Engineer: The target is a bacterial ribonuclease, VapC. Its site is a largely helical surface, with hydrophobic side chains bordered by polar and charged ones.

Target sequence: MYLFDTDVITNLLKKMPSPTLIRRLENIRHEDQFITVVTVAEIIYGAEKSHRPEYHLKNLEEILLPTVSVLDFDIRAAYIAGNIRAYLEKAGVLIAWADIQIAAIAMTHDMTLVTGNLKHFSRISGLKVENWLMD

Starting minibinder: MPPWRIRLEVERDGEVRTRVVRFPRPRDLRAALERAGIDPKDILPRASLERDGEPESALLKWALIESLR

The predicted pose of the binder on its target:
Amino acid sequence: MYLFDTDVITNLLKKMPSPTLIRRLENIRHEDQFITVVTVAEIIYGAEKSHRPEYHLKNLEEILLPTVSVLDFDIRAAYIAGNIRAYLEKAGVLIAWADIQIAAIAMTHDMTLVTGNLKHFSRISGLKVENWLMD
Amino acid sequence: MPPWRIRLEVERDGEVRTRVVRFPRPRDLRAALERAGIDPKDILPRASLERDGEPESALLKWALIESLR
């Protein structure tokens, strides 16, 4: 089971997405592909800032959301996220709160987090991480 | 035969029609739509995407449609 970080979603929307990312998505079952409500919020933010908010929101609501599995940030993830944030602050490491939340959700469900930022996430003990953006 | 296939619902003049477009690679989708005379603005937010007869991921389908603007 794979949880996709926001930077993976951003890469997928580029003019030339990573060939590794495309190939990996082709070879995993739809039921094993996840995003979080944190990433959905970031997609909505990007749509609202765009020149065509209604177009992008409609694509999200009618193409993506009916078929992708979306994970919530629940109380179990909140405990993990708080622990991660406190640990990283003590270590002098600054990671965005959104990324800490996504990592915590992945750990709640024992999923592999797919991200292009392996160095940041490898600092989190017990998190399974893979980089599908390397070519 | 090109391995990628997308099935779309296209609305024009109040009429909805199902269109099927084949293309060699994901990046060729826009050119294939142009050759088929399909304006991206007329595409309804329903689609199915296949490669060699196997369904593709929801993320990949969404990203391809999203890129059409």
């Amino acid at each position: 089971m794979y949880l996709f970080d926001t930077d993976v979603i951003t890469n997928l929307l580029k003019k030339m997405p990573s060939p590794t990312l495309i190939r990996r998505l082709e070879n995993i079952r739809h039921e094993d592909q996840f995003i979080t409500v944190v990433t959905v919020a970031e997609i909505i933010y990007g749509a609202e800032k765009s020149h065509r908010p209604e177009y992008h929101l409609k694509n999200l609501e009618e193409i993506l959301l009916p078929t992708v599995s979306v994970l919530d940030f629940d109380i179990r993830a909140a405990y993990i996220a708080g622990n991660i944030r406190a640990y990283l602050e003590k270590a002098g490491v600054l990671i965005a709160w959104a990324d800490i939340q996504i990592a915590a959700i992945a750990m709640t469900h024992d999923m592999t987090l797919v991200t292009g930022n392996l160095k940041h996430f490898s600092r989190i003990s017990g998190l399974k991480v893979e980089n599908w953006l390397m070519d | 035969m090109p391995p990628w296939r997308i099935r779309l619902e296209v609305e024009r003049d109040g009429e909805v029609r199902t269109r099927v477009v084949r293309f060699p690679r994901p990046r060729d989708l826009r050119a294939a739509l142009e050759r088929a005379g399909i304006d991206p603005k007329d595409i309804l937010p329903r689609a199915s995407l296949e490669r060699d007869g196997e369904p593709e991921s929801a993320l990949l389908k969404w990203a391809l449609i999203e890129s059409l603007r």

Analyst: All the structures and binding effects we discuss are computed predictions, and none is measured.

Engineer: Take binder edits p.Leu60Phe and p.Leu68Ser. Both leucines sit in the second helix, Leu60 grazing target Leu12 and Ile22, Leu68 making no lasting contact. Is the target held more firmly?

Analyst: No, less firmly in the prediction, and no reliable pose emerges. Neither edit can be blamed alone. The start remains our working design, which changes only when a variant beats it.

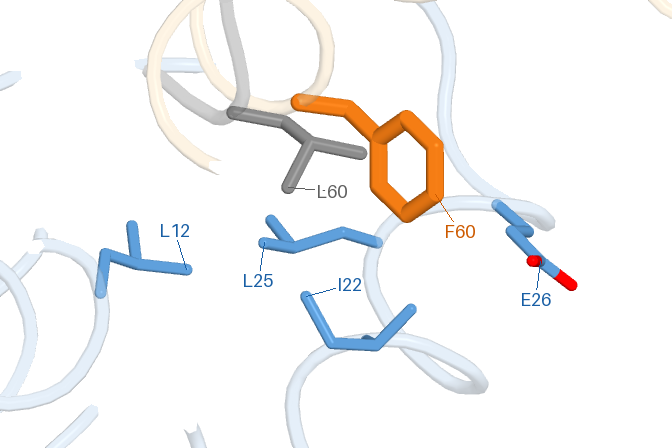
The p.Leu60Phe edit, old side chain gray and new orange, with target Leu12 and Ile22 in blue. Only one of the repeated predictions is pictured each time, with dashes for its possible hydrogen bonds; a bond that most other predictions lack is treated as absent in the text.

Engineer: Next come p.Ala58Leu and p.Leu60Met in that helix, where Ala58 rests on target Thr67. Does this variant bind more poorly?

Analyst: Yes, predicted binding is poorer. Without a dependable pose, the cause is unclear.

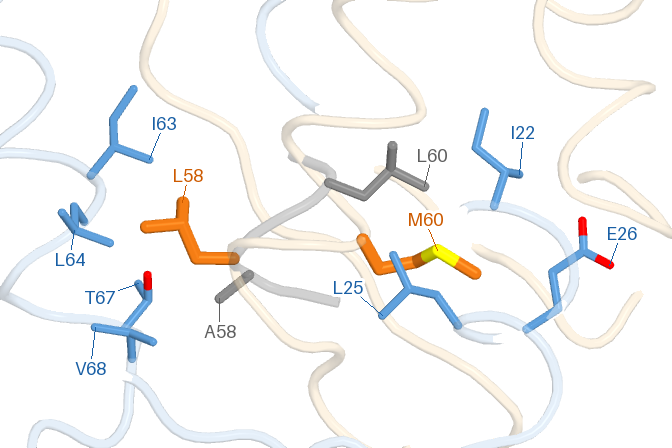
Edits p.Ala58Leu and p.Leu60Met near target Ile22, Leu25 and Thr67.

Engineer: Loop residue Glu56 just brushes target Glu26. Does p.Glu56Ala improve binding?

Analyst: Yes, predicted binding improves greatly, and this becomes the working design. Ala56 still only brushes Glu26, while binder Arg69 gains contact with target Arg52 and binder Leu59 leaves target Leu64. Relief of repulsion between the glutamates is a plausible reason.

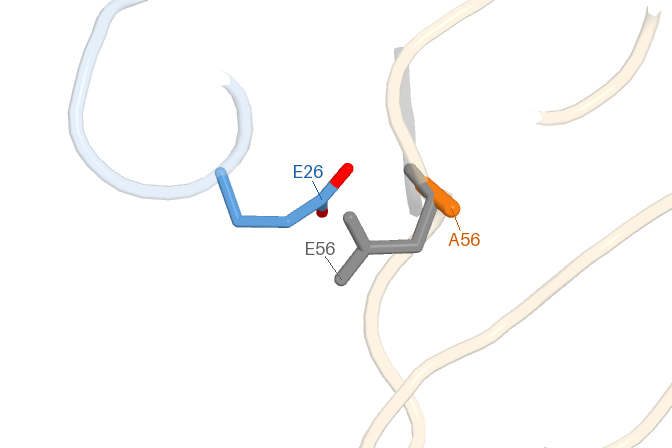
The p.Glu56Ala edit beside target Glu26.

Engineer: Now p.Ala56Gly joins p.Arg69Leu. Terminal Arg69 lies against target Arg52 and Tyr55, with a backbone hydrogen bond to Arg52. Is the grip firmer?

Analyst: Yes, it is modelled as firmer, and both edits carry forward. Leu69 keeps the packing without placing two positive charges together. Gly56 still skims target Glu26, and binder Ser57 now meets target Leu25. Charge relief may help, though neither edit is isolated.

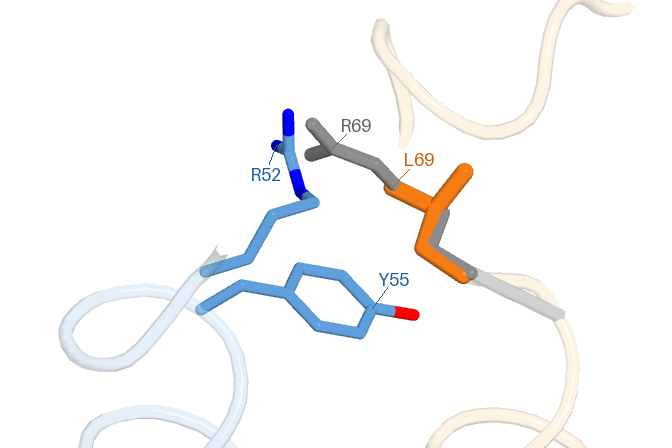
The p.Arg69Leu edit with target Arg52 and Tyr55.

Engineer: Glu66, in the second helix, touches target Leu13 and His56 and hydrogen-bonds to His56 and Asn59. Is binding weaker with p.Glu66Asn?

Analyst: Yes, it is predicted to be far weaker. Asn66 keeps target Leu13 and Asn59 but loses His56, and contacts shift elsewhere. The acidic group's bond to that histidine may matter.

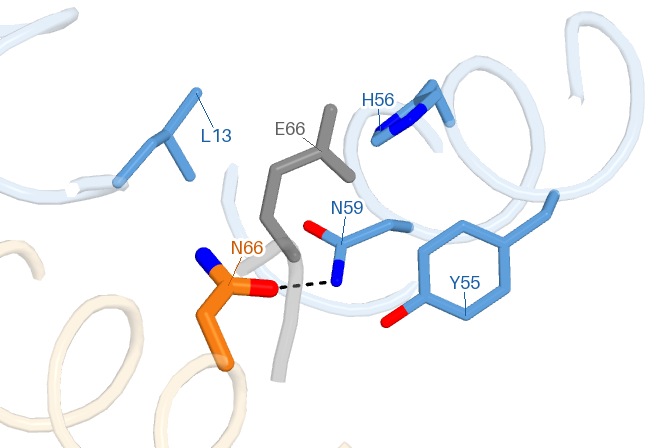
The p.Glu66Asn edit among target Leu13, His56 and Asn59.

Engineer: Helical Lys61 leans on target Ile63. Does p.Lys61His improve on the working design?

Analyst: No, computed binding declines sharply, with no trustworthy pose. Perhaps a rigid ring cannot lie along the isoleucine as lysine's flexible chain does.

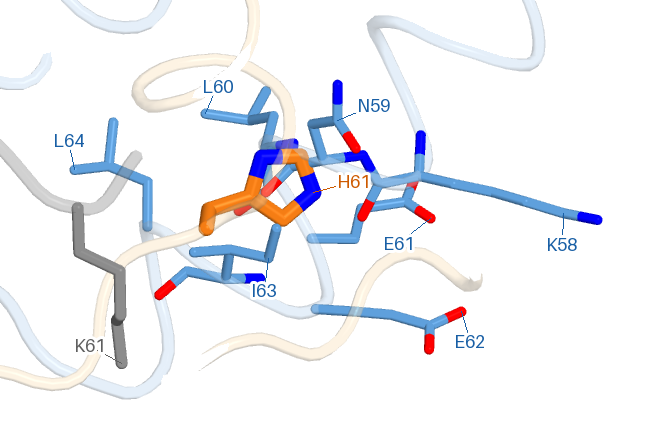
The p.Lys61His variant laid onto the earlier design's pose, near target Glu62 and Ile63.

Engineer: Consider p.Leu59Ala with p.Glu66Gly. Helical Leu59 nestles against target Phe4, Ile9 and Leu25, while Glu66 bonds to target His56 and Asn59. Is the hold tighter?

Analyst: No, the expected hold is much looser, and the binder finds no settled placement. Lost hydrophobic bulk, lost hydrogen bonds or a helix loosened by glycine could each contribute.

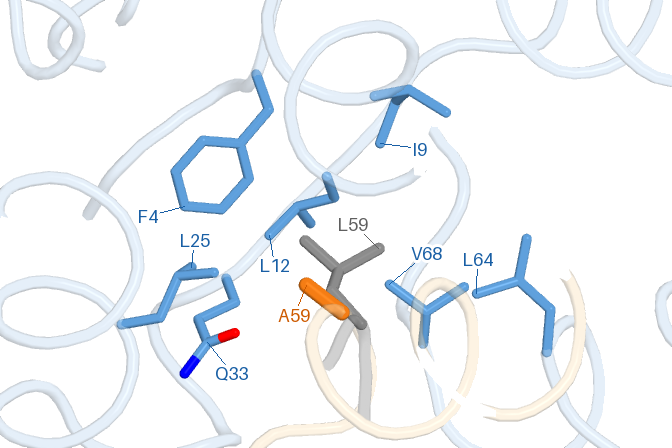
The p.Leu59Ala edit, overlaid on the earlier design's pose, with target Phe4, Ile9 and Leu25.

Engineer: Does p.Glu66Tyr, replacing that same hydrogen-bonding glutamate, bind more poorly?

Analyst: Yes, far more poorly in the model. Tyr66 touches target Leu13, His56 and Asn59 but bonds only to His56, and binder Ser57 loses target Leu25 and Glu26. A bulky neutral ring seems a poor substitute for a carboxylate.

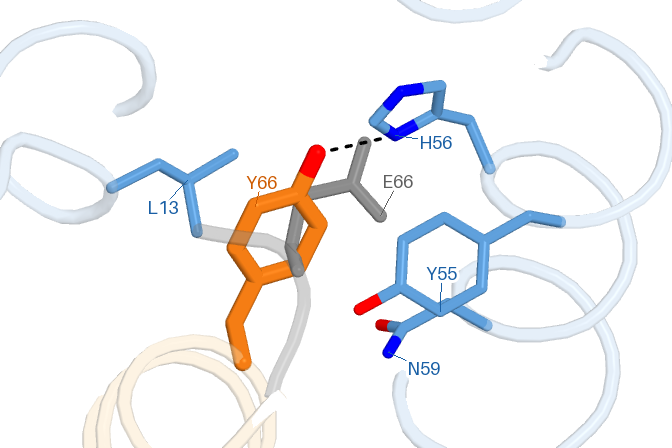
The p.Glu66Tyr edit beside target Leu13, His56 and Asn59.

Engineer: Trp62 reaches from the helix to target Ile9, Leu13, Ile43, Asn59, Ile63 and Leu64. Does p.Trp62Ile improve binding?

Analyst: No, predicted binding falls steeply, and the pose is uncertain. Isoleucine is hydrophobic too, but probably too small to fill this broad pocket.

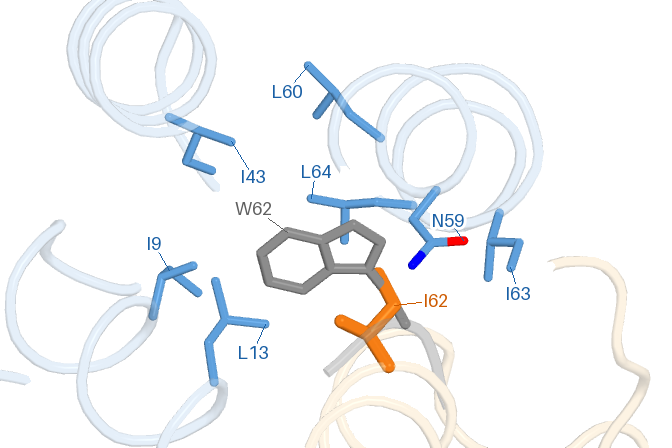
The p.Trp62Ile edit amid target Ile9, Leu13, Ile43 and Leu64.

Engineer: Back at Ala58, which touches target Thr67, does p.Ala58Pro hold the target more firmly?

Analyst: Yes, more firmly by prediction, so it enters the working design. Pro58 contacts target His30, Thr67 and Val68, and binder Ser67 picks up target Leu13. Proline is often tolerated at a helix's start, and its compact ring likely adds packing there.

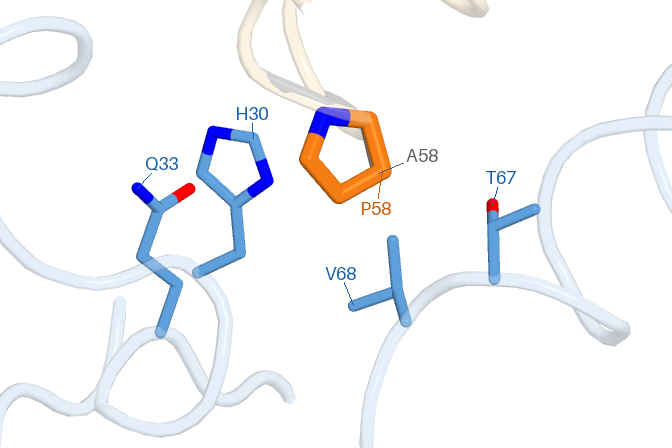
The p.Ala58Pro edit with target His30, Thr67 and Val68.

Engineer: Loop Gly56 skims target Glu26 and His30, and helical Ser67 touches target Leu13. Is binding poorer with p.Gly56Ala plus p.Ser67Arg?

Analyst: No, computed binding is comparable, and neither edit is kept. Both positions retain their contacts, which suggests some tolerance.

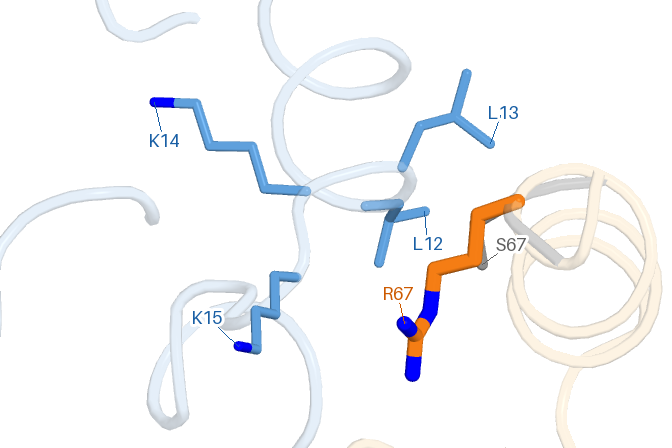
The p.Ser67Arg edit near target Leu13 and Lys15.

Engineer: Pro26, in the first helix, rests on target Ile22, and Glu66 bonds to target His56 and Asn59. Do p.Pro26Ile and p.Glu66Asp together improve binding?

Analyst: No, predicted binding is on a par, so the working design stands. Ile26 adds target Pro17, and Asp66 preserves glutamate's packing and both hydrogen bonds. A shorter acid appears sufficient, although the edits could offset each other.

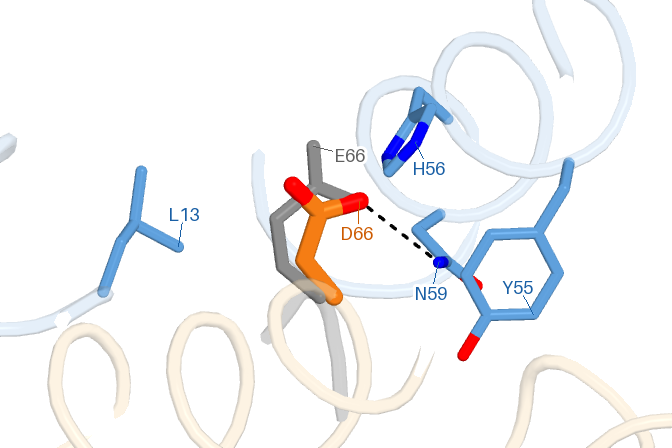
The p.Glu66Asp edit with target Leu13, His56 and Asn59.

Engineer: Terminal Leu69 lies against target Arg52 and Tyr55. Is the grip firmer with p.Leu69Ala?

Analyst: No, it is modelled as less firm. Ala69 keeps only Tyr55, presumably being too short to span both.

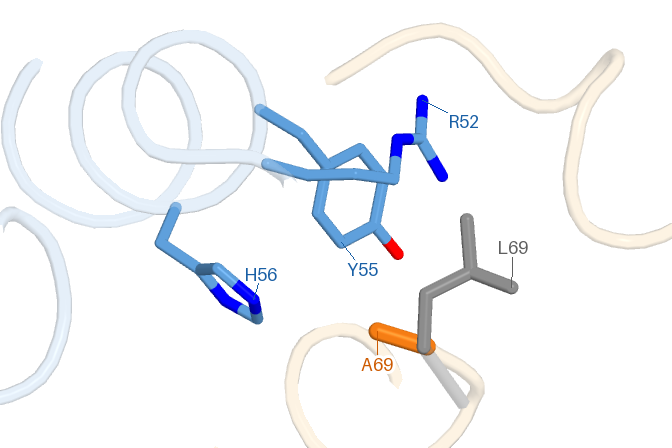
The p.Leu69Ala edit beside target Arg52 and Tyr55.

Engineer: Pro58 contacts target His30, Thr67 and Val68. Helical Ile65 touches target Ile63 and has a backbone hydrogen bond to target Tyr55. Do p.Pro58Ile and p.Ile65Ser together weaken binding?

Analyst: Yes, greatly in the prediction, leaving no convincing pose. Losing either the proline ring or the hydrophobic side chain at 65 could be responsible.

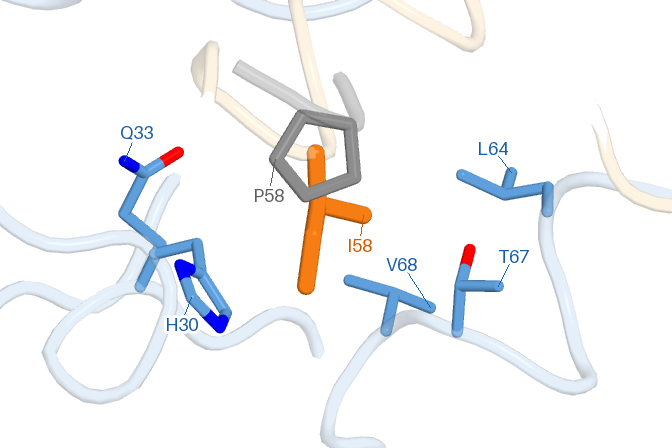
The p.Pro58Ile edit near target His30, Thr67 and Val68.

Engineer: Helical Leu60 now sits against target Ile22. Does p.Leu60Lys improve binding?

Analyst: No, expected binding declines severely, with no reliable placement. A charge is probably costly against this hydrophobic patch.

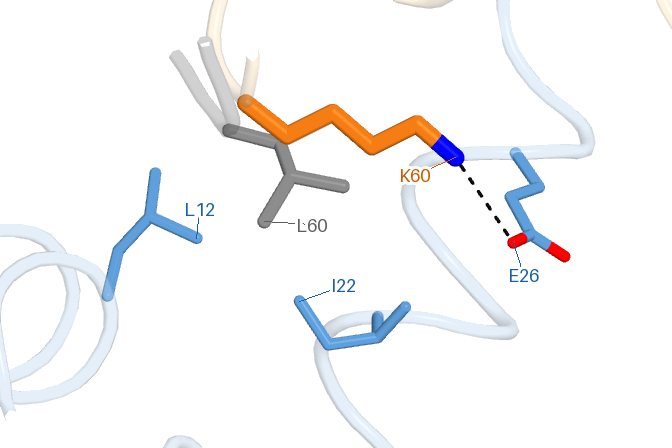
The p.Leu60Lys edit with target Leu12, Ile22 and Glu26.

Engineer: Loop residue Pro45 touches target Lys58 and Glu62. Does p.Pro45Asn tighten the hold?

Analyst: No, the predicted hold is looser. Asn45 contacts target Lys58 and Ile63 and hydrogen-bonds to Glu62, while binder Ser67 loses target Leu13. Proline's stiffening of the loop may be worth more than the new bond.

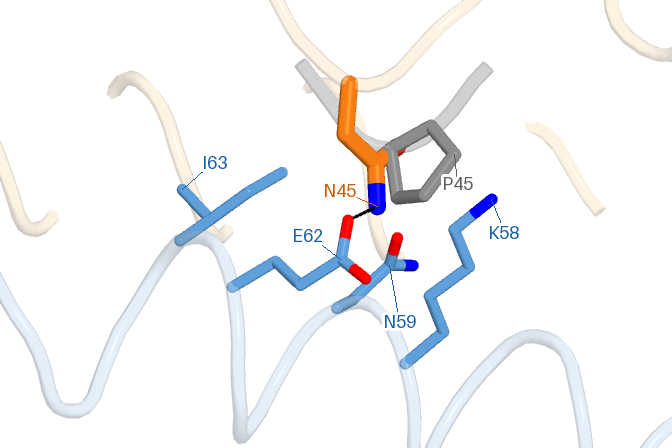
The p.Pro45Asn edit beside target Lys58, Glu62 and Ile63.

Engineer: Returning to Glu66 and its bonds to target His56 and Asn59, does p.Glu66His bind more poorly?

Analyst: Yes, computed binding is much poorer. His66 touches target Leu13 and His56 but makes neither bond, and binder Arg27 loses target Met16. Packing alone appears insufficient here.

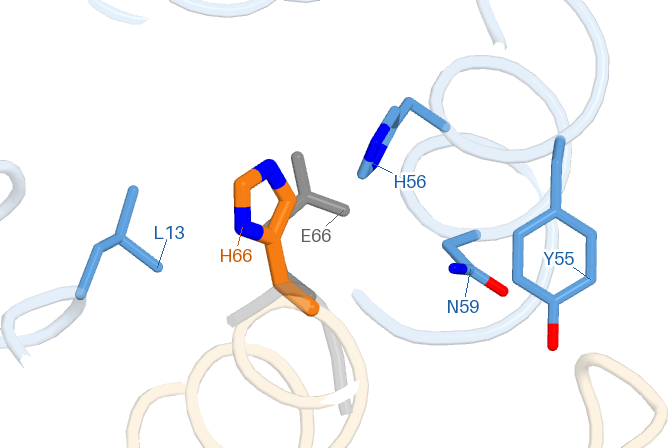
The p.Glu66His edit among target Leu13, His56 and Asn59.

Engineer: Helical Ala63 rests on target Leu12. Is binding improved by p.Ala63Met?

Analyst: No, it drops heavily in the prediction. Met63 reaches target Leu12 and Leu13, and some contacts form elsewhere, but binder Pro26 and Arg27 lose target Ile22 and Met16. The longer side chain may wedge the binder out of position.

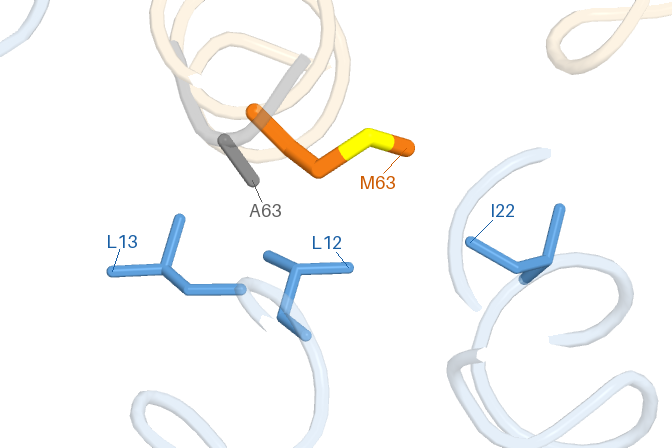
The p.Ala63Met edit with target Leu12, Leu13 and Ile22.

Engineer: Does p.Glu66Ala, at the partner of target His56 and Asn59, leave the target more firmly bound?

Analyst: No, far less firmly as modelled. Ala66 hardly reaches those residues or target Leu13, and binder Leu69 loses target Arg52. Losing both hydrogen bonds and the packing is the likely cause.

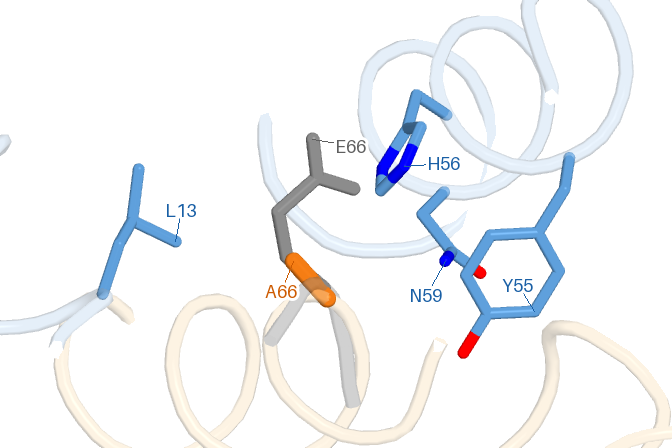
The p.Glu66Ala edit near target Leu13, His56 and Asn59.

Engineer: Which design ranks best overall?

Analyst: The one carrying p.Glu56Gly, p.Ala58Pro and p.Arg69Leu. It has a confidently modelled interface and is predicted to bind far better than the start.

Its sequence: MPPWRIRLEVERDGEVRTRVVRFPRPRDLRAALERAGIDPKDILPRASLERDGEPGSPLLKWALIESLL

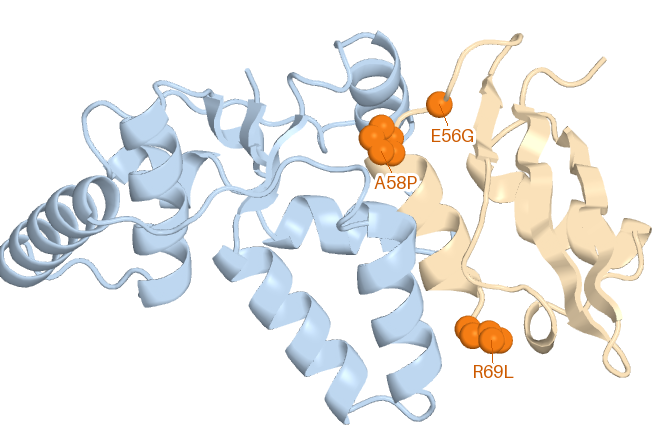
The whole final complex, target pale blue and binder pale orange, with side chains that differ from the start as orange spheres.

Engineer: What does this target want from a binder?

Analyst: The predictions favor an interface carried by the binder's second helix. A large aromatic, Trp62, fills the hydrophobic pocket, with Leu59 and Leu60 on neighboring nonpolar surface. Position 66 favors an acid that bonds to both target His56 and Asn59: glutamate, or possibly aspartate. Around these, they favor proline at binder positions 45 and 58, lysine at 61, a small residue at 63, a small neutral one at 56, and leucine at 69.

They disfavor neutral replacements at 66, a smaller side chain at 62, bulk at 63, lysine at 60 and, probably, like charges facing target Glu26 or Arg52. Extra contacts alone do not ensure better predicted binding.